# Fitting a minibinder to an NlpC/P60 domain

A leucine stands on one of the target's helices, its oily side chain right beside a charged arginine. The target is an NlpC/P60 domain-containing protein from Desulfovibrionaceae, and the candidate partner is a helical minibinder of 91 residues. Every structure and every shift in binding described here comes from computation, with nothing measured at the bench.

Target sequence: MAAWYEQYVGKPWKGIPNPPDSYTCGELARAVLRDQCGIDAPEILADAFSLRSCINAMRNPGYYGLRPLAPTEQPQQFDVVFLLRTTMQDHVGIAVDSLDGLMIMHCQQGPGVTMGSIAELHGLGFRHMLWHRHVALDRGTPCPR

Starting binder: MLREIRRTEREILEARERGDYRRGFELINRLYDLIVEFSEEAGVEVENLDELKEDLREAEEEVLEHGLPELFIVAYVALARVVDEIERRRQ

Here is the predicted structure of the unmutated complex.
Amino acid sequence: MAAWYEQYVGKPWKGIPNPPDSYTCGELARAVLRDQCGIDAPEILADAFSLRSCINAMRNPGYYGLRPLAPTEQPQQFDVVFLLRTTMQDHVGIAVDSLDGLMIMHCQQGPGVTMGSIAELHGLGFRHMLWHRHVALDRGTPCPR
Amino acid sequence: MLREIRRTEREILEARERGDYRRGFELINRLYDLIVEFSEEAGVEVENLDELKEDLREAEEEVLEHGLPELFIVAYVALARVVDEIERRRQ
Repeated sequence: MAAWYEQYVGKPWKGIPNPPDSYTCGELARAVLRDQCGIDAPEILADAFSLRSCINAMRNPGYYGLRPLAPTEQPQQFDVVFLLRTTMQDHVGIAVDSLDGLMIMHCQQGPGVTMGSIAELHGLGFRHMLWHRHVALDRGTPCPR
Repeated sequence: MLREIRRTEREILEARERGDYRRGFELINRLYDLIVEFSEEAGVEVENLDELKEDLREAEEEVLEHGLPELFIVAYVALARVVDEIERRRQ
């Protein structure tokens, strides 16, 4: 039996995605939450977080169902990470438990869906990672292991 | 100018590490002013600086008064992007 995340790896990025054949970064995270956890998250915008967008999201915290991790919490499978850097558009990934440890699965124009460690993504310039967990996962929603 | 900007950026991130968000926003507001000066010195017109200033004010309120510290790093990154844009365009 192939690992659940293998169905996503290698799929292309498209600006108008057609899951399960193609994704954007936000639509990949949304699809994983839907497919694997039964969580119907609202659309995660592909251009991620401007300062204005984040202010608006924080004023309406129930909309996404995502909560920030506390400083004492560690990332876990199915946590959503917002990846910020100064030279490119914002980016979104989702945490995966792999045989090589915790990985971030994400979808970029060009490579499509790939996986990388936290350290590898730091090396690509994603220095600021904002980890979130969907509130349904706090309630013990069944998901694959 | 760029040296002072980079020093201010480091101090902002150090303030974040300490959880000193009040001092951090003092430094963020200083960084904004340095960016205005840098834009003028470099001859690079940056769009939406007035809108960014208002967004920074609102972010400061949300962090300090409503306990939403995630907005601190988002505010910093917004400013750091403007610095990088000015550098790129002045070449």

That leucine is the target's L51. With C54, I55 and M58 it forms a nonpolar patch bordered by R52 and R59, and nearby lie strands carrying L84, H128, L130 and H132 and a loop running from R85 to D90. The binder meets this surface with its third and fourth helices. Each mutant is built from the best design so far, called the reference, and compared with it.

## A59V/L71Q

What happens when the binder takes a larger side chain in helix 3 and a polar one in helix 4? A59V/L71Q underperforms the reference in silico.

Valine packs against the target's L51 and I55, which alanine only grazed. Glutamine keeps the old leucine's contacts with the target's C54 and M58 but gives up I55, and binder A75 loses touch with L51. A polar amide on a nonpolar patch is a plausible cost, though the two edits cannot be judged separately.

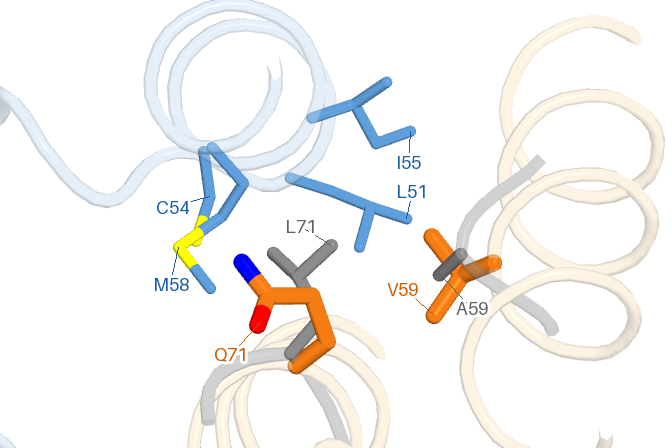
A59V/L71Q beside the target's L51, C54, I55 and M58, with old side chains in gray, new ones in orange and target residues in blue. Only one of the repeated predictions is pictured each time, with dashes for its possible hydrogen bonds; some don't hold up in repeat predictions, and the text doesn't count them.

## E70K

Can the charge near the start of helix 4 be reversed? In silico, E70K underperforms by a wide margin.

The binder's glutamate packs against the target's M58 and L130 and hydrogen-bonds to H132. The lysine mutant yields no reliable bound arrangement, so its contacts cannot be read. Lysine cannot accept a hydrogen bond as a carboxylate can, which may be part of the trouble.

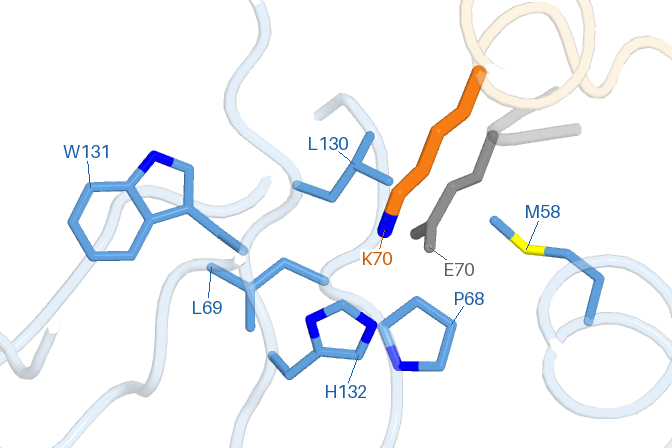
E70K near the target's M58, P68, L130 and H132.

## E58I

Does it matter if an acid on helix 3 turns hydrophobic? E58I performs about level with the reference in silico, and the edit is not kept.

Glutamate forms salt bridges with the target's R52 and R59. Isoleucine trades them for packing against I55 and R59, while binder R81 gains a hydrogen bond to the backbone of the target's M88. The new contacts may roughly repay the lost ones.

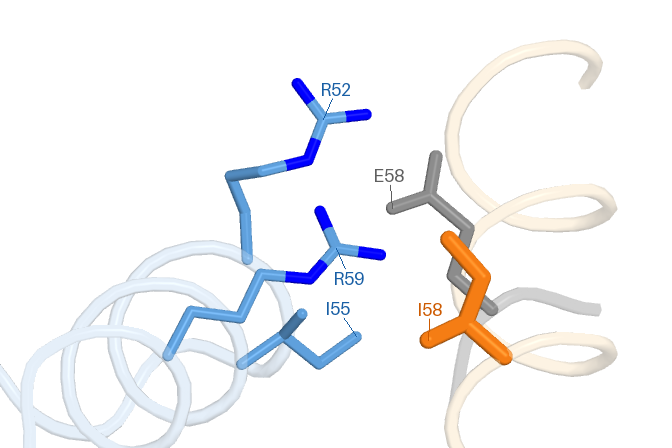
E58I among the target's R52, I55 and R59.

## E62D

What about shortening an acid by one carbon? E62D outperforms in silico and becomes the reference.

Both glutamate and aspartate form a salt bridge with the target's R59. The shorter side chain may pay less in lost flexibility for the same pairing. Binder R81 also picks up the hydrogen bond to the target's M88 backbone, but that appeared with E58I too, without a net gain, so it is an incomplete explanation.

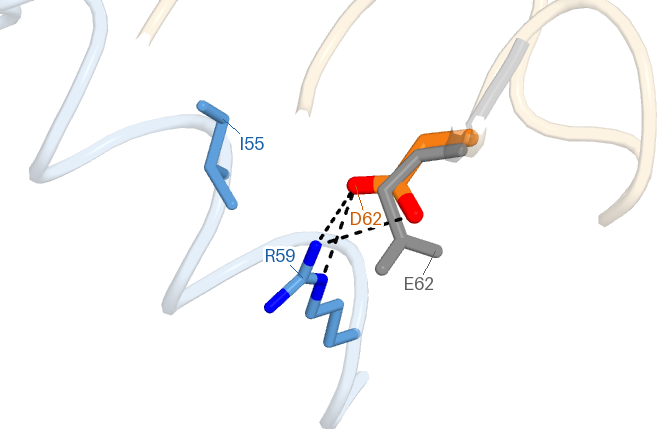
E62D beside the target's I55 and R59.

## E70P

How does proline fare in the first turn of helix 4? This mutant, E70P, underperforms in silico.

Proline touches the target's M58 and P68 but loses the glutamate's packing on L130 and its hydrogen bond to H132. Binder A78 gains contact with the target's L51. Helices often tolerate proline in their first turn, so the likelier cost is a ring too short and nonpolar to do the glutamate's work.

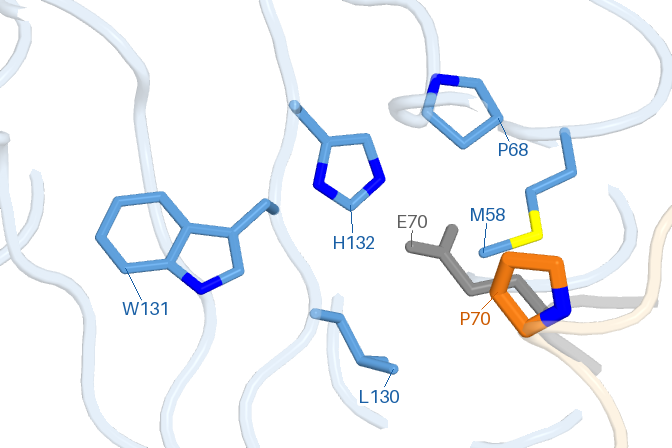
E70P with the target's M58, P68, L130 and H132.

## R81K

Is one positive side chain as good as another farther along helix 4? R81K outperforms the reference in silico and takes its place, carrying E62D along.

Lysine does just what arginine did: it hydrogen-bonds to the backbone of the target's R85 and M88, packs against T86 and forms a salt bridge with D90. A cation suits this loop, where backbone carbonyls and an acid can gather around it. The compact ammonium group may fit better, but the unchanged contacts do not explain the gain.

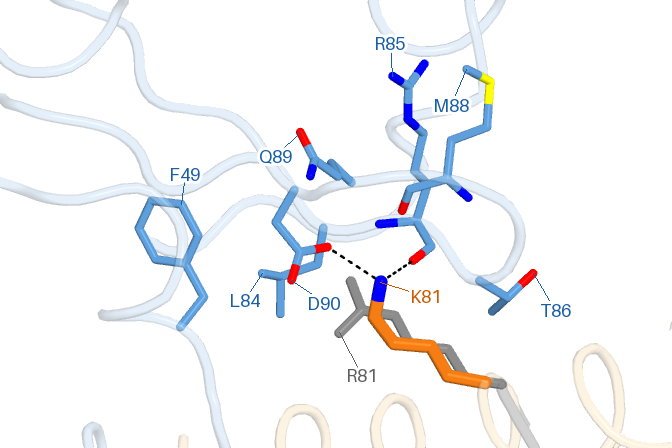
R81K at the target loop containing R85, T86, M88 and D90.

## E70P alongside K81

Does proline fare differently with the lysine in place? Here too, E70P underperforms in silico.

In this reference, binder E70 packs against the target's M58, P68 and L130, and proline retains only M58. The glutamate shows no hydrogen bond to H132 this time, which suggests that its reach across the surface matters in its own right.

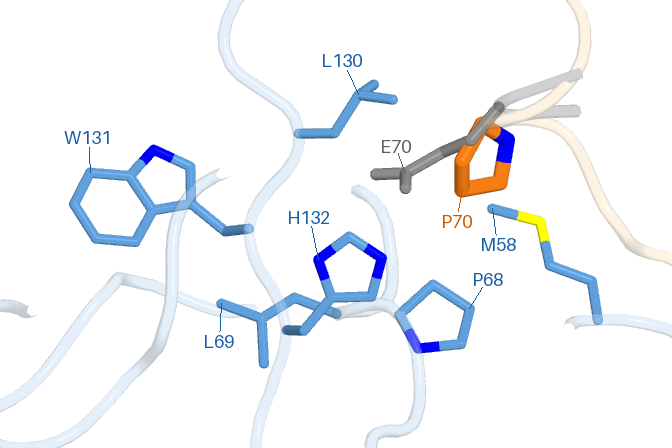
E70P near the target's M58, P68 and L130.

## K81M

Can an uncharged chain of similar length stand in for lysine? K81M underperforms heavily in silico.

Methionine merely packs against the target's M88. Both backbone hydrogen bonds, the T86 contact and the D90 salt bridge vanish, and binder V77 loses the target's H128. New packing of binder D62 on the target's R59 and binder V74 on its F49 does not compensate. The loop appears to need the charged tip.

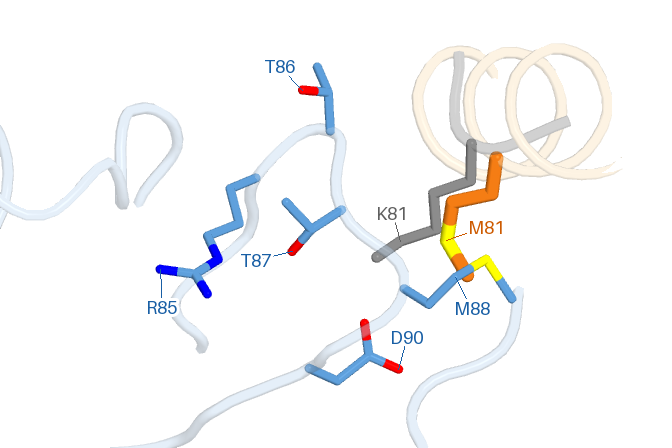
K81M beside the target's R85, T86, M88 and D90.

## E58Y

What does an aromatic ring do on helix 3? The reference outperforms E58Y in silico.

Tyrosine gives up the salt bridges to the target's R52 and R59 and packs only against I55. Isoleucine, tried on an earlier reference, lost the same bridges yet stayed in contact with R59. The acid therefore seems replaceable, provided its substitute fits well enough to make up the loss.

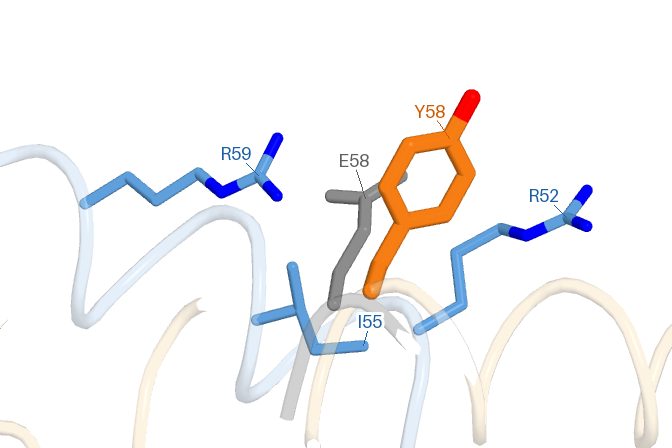
E58Y among the target's R52, I55 and R59.

## V74S

Suppose a valine on helix 4 becomes small and polar: what follows? V74S underperforms sharply in silico.

Valine packs against the target's L51 and C54, whereas serine only brushes them, along with L84 and L130. Binder A78 gains the target's L51, but binder L68 loses M58 and binder K81 loses both backbone hydrogen bonds. Serine probably leaves a nonpolar hollow underfilled, unsettling contacts on either side.

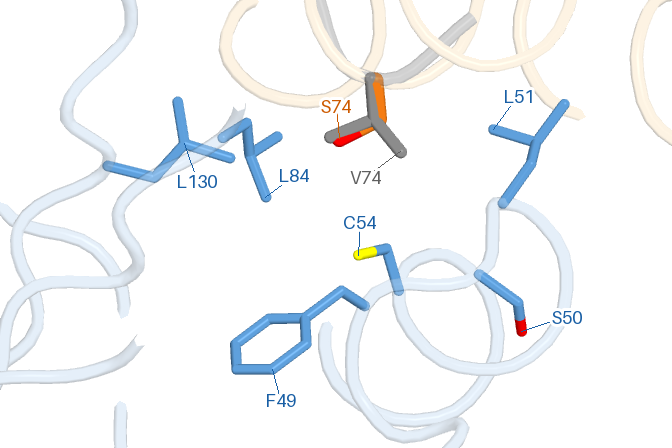
V74S surrounded by the target's L51, C54, L84 and L130.

## F38L/P69E

What comes of changing helix 2 and the very start of helix 4 together? F38L/P69E outperforms in silico, and both edits join D62 and K81 in the reference.

Neither position makes a lasting contact with the target, before or after, so the contacts offer no explanation. Leucine might alter the binder's internal packing, and glutamate often suits the amino end of a helix. Neither edit is tested alone, so the credit stays with the pair.

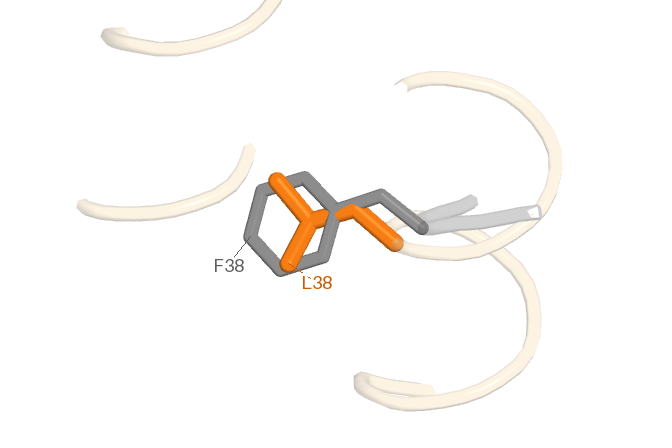
F38L, with no target residue near enough to be drawn.

## D55F

Can a large hydrophobe replace a small acid on helix 3? In silico, D55F underperforms severely.

Aspartate packs against the target's L51 and R52 and forms a salt bridge with R52. Phenylalanine touches L51 and I55 but abandons that arginine. Binder E58 loses its own bridge to R52, while binder L56 and L68 lose the target's L51 and M58, respectively. The ring probably costs twice, removing a charge pair and displacing its neighbors.

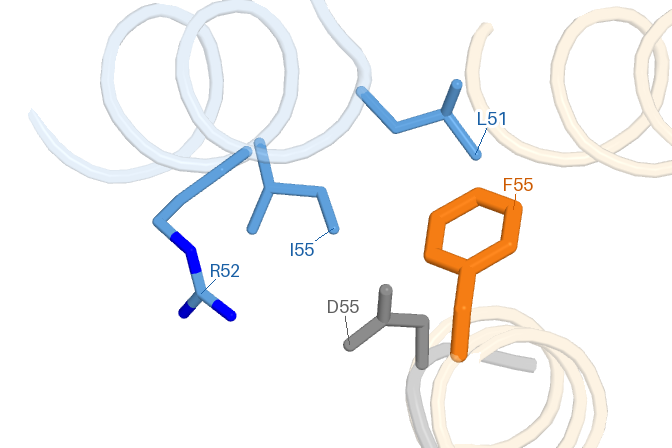
D55F beside the target's L51, R52 and I55.

## L71V

Is any branched hydrophobe enough at binder position 71? L71V underperforms the reference by a long way in silico.

Leucine spans the target's C54, I55 and M58, but the shorter valine reaches only M58. The binder seems to shift: its E70 and V74 meet the target's F49, its D84 swaps packing on T87 for a hydrogen bond to T86, and its K81 loses both backbone hydrogen bonds. Glutamine here also missed I55, which suggests that the patch needs both reach and nonpolar character.

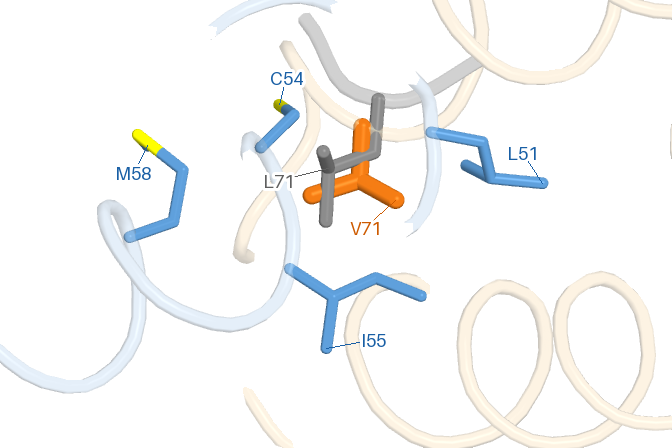
L71V facing the target's L51, C54, I55 and M58.

## A78L

What if an alanine on helix 4 grows into a leucine? A78L turns out to underperform badly in silico.

Alanine just grazes the target's L51. Leucine packs against it, and binder A59 now does so as well. These added contacts do not explain the decline, although the larger side chain may crowd a place where the two proteins need to sit close.

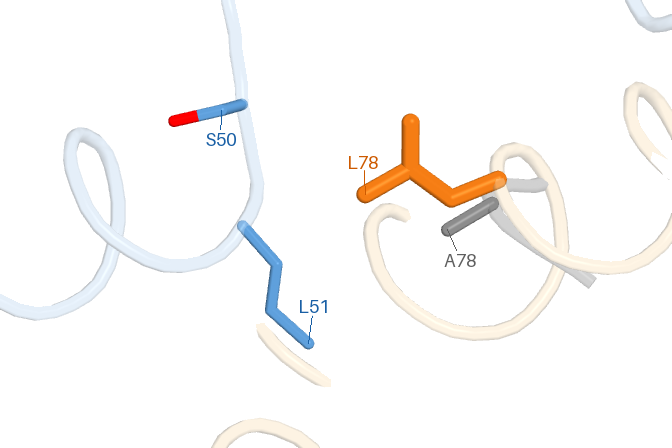
A78L next to the target's S50 and L51.

## E70P alongside L38 and E69

With the proline at binder position 69 gone, is there room for one next door? On this reference, E70P underperforms steeply in silico.

Glutamate packs against the target's M58, P68 and L130 and hydrogen-bonds to H132, while proline again keeps only M58. Binder K81 also loses its hydrogen bonds to the target's R85 and M88 backbone. That distant loss may be why the penalty is larger than before.

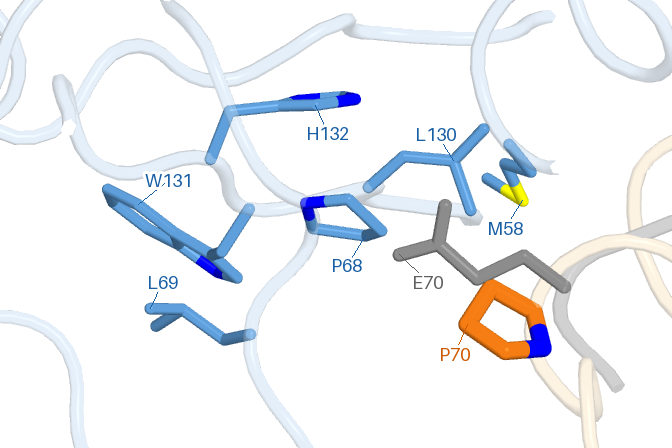
E70P beside the target's M58, P68, L130 and H132.

## K81I

Would a branched, nonpolar side chain serve in place of the lysine? K81I greatly underperforms in silico.

Isoleucine packs against the target's H128 and makes none of lysine's contacts with R85, T86, M88 or D90. Binder D84 also loses the target's T87. As with methionine, the likely reason is that a nonpolar side chain can neither donate hydrogen bonds to the loop nor pair with its acid.

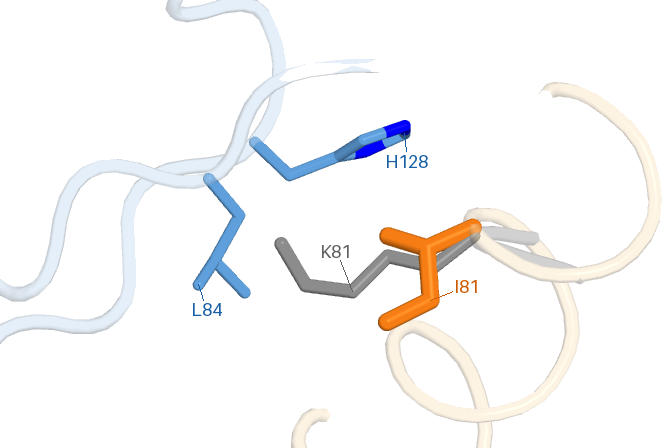
K81I near the target's L84 and H128, with the old binder laid onto the new pose.

## What this target wants from a binder

The best design carries F38L/E62D/P69E/R81K. It far outperforms the starting binder in silico, and its interface is predicted with confidence.

Final binder: MLREIRRTEREILEARERGDYRRGFELINRLYDLIVELSEEAGVEVENLDELKEDLREAEEDVLEHGLEELFIVAYVALAKVVDEIERRRQ

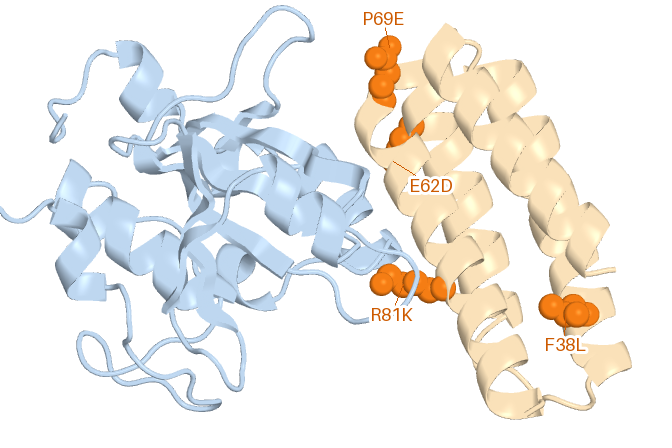
The whole final complex, with the target in pale blue, the binder in pale orange and side chains that differ from the start as orange spheres.

The predictions favor a closely fitted nonpolar center. Binder L71 and V74 cover the target's L51, C54, I55 and M58, and shrinking either is costly. Binder position 78 does better as alanine than as leucine. Binder L56, L68, I73, A75 and V77 add packing, though none is tested by an edit.

Around that center, the predictions favor matched charges. Binder D55 pairs with the target's R52, and binder position 62 with R59, preferably through aspartate. Binder E58 bridges both arginines but is more negotiable, tolerating isoleucine though not tyrosine. Binder position 70 does best as glutamate, reaching the target's L130 and H132, and position 81 needs a cation, preferably lysine, for the loop backbone and D90. Away from the interface, binder L38 and E69 are favored as a pair.

The choices to avoid in the binder, by these predictions, are an aromatic ring at 55 or 58, lysine or proline at 70, valine at 71, serine at 74, added bulk at 78 and a nonpolar side chain at 81.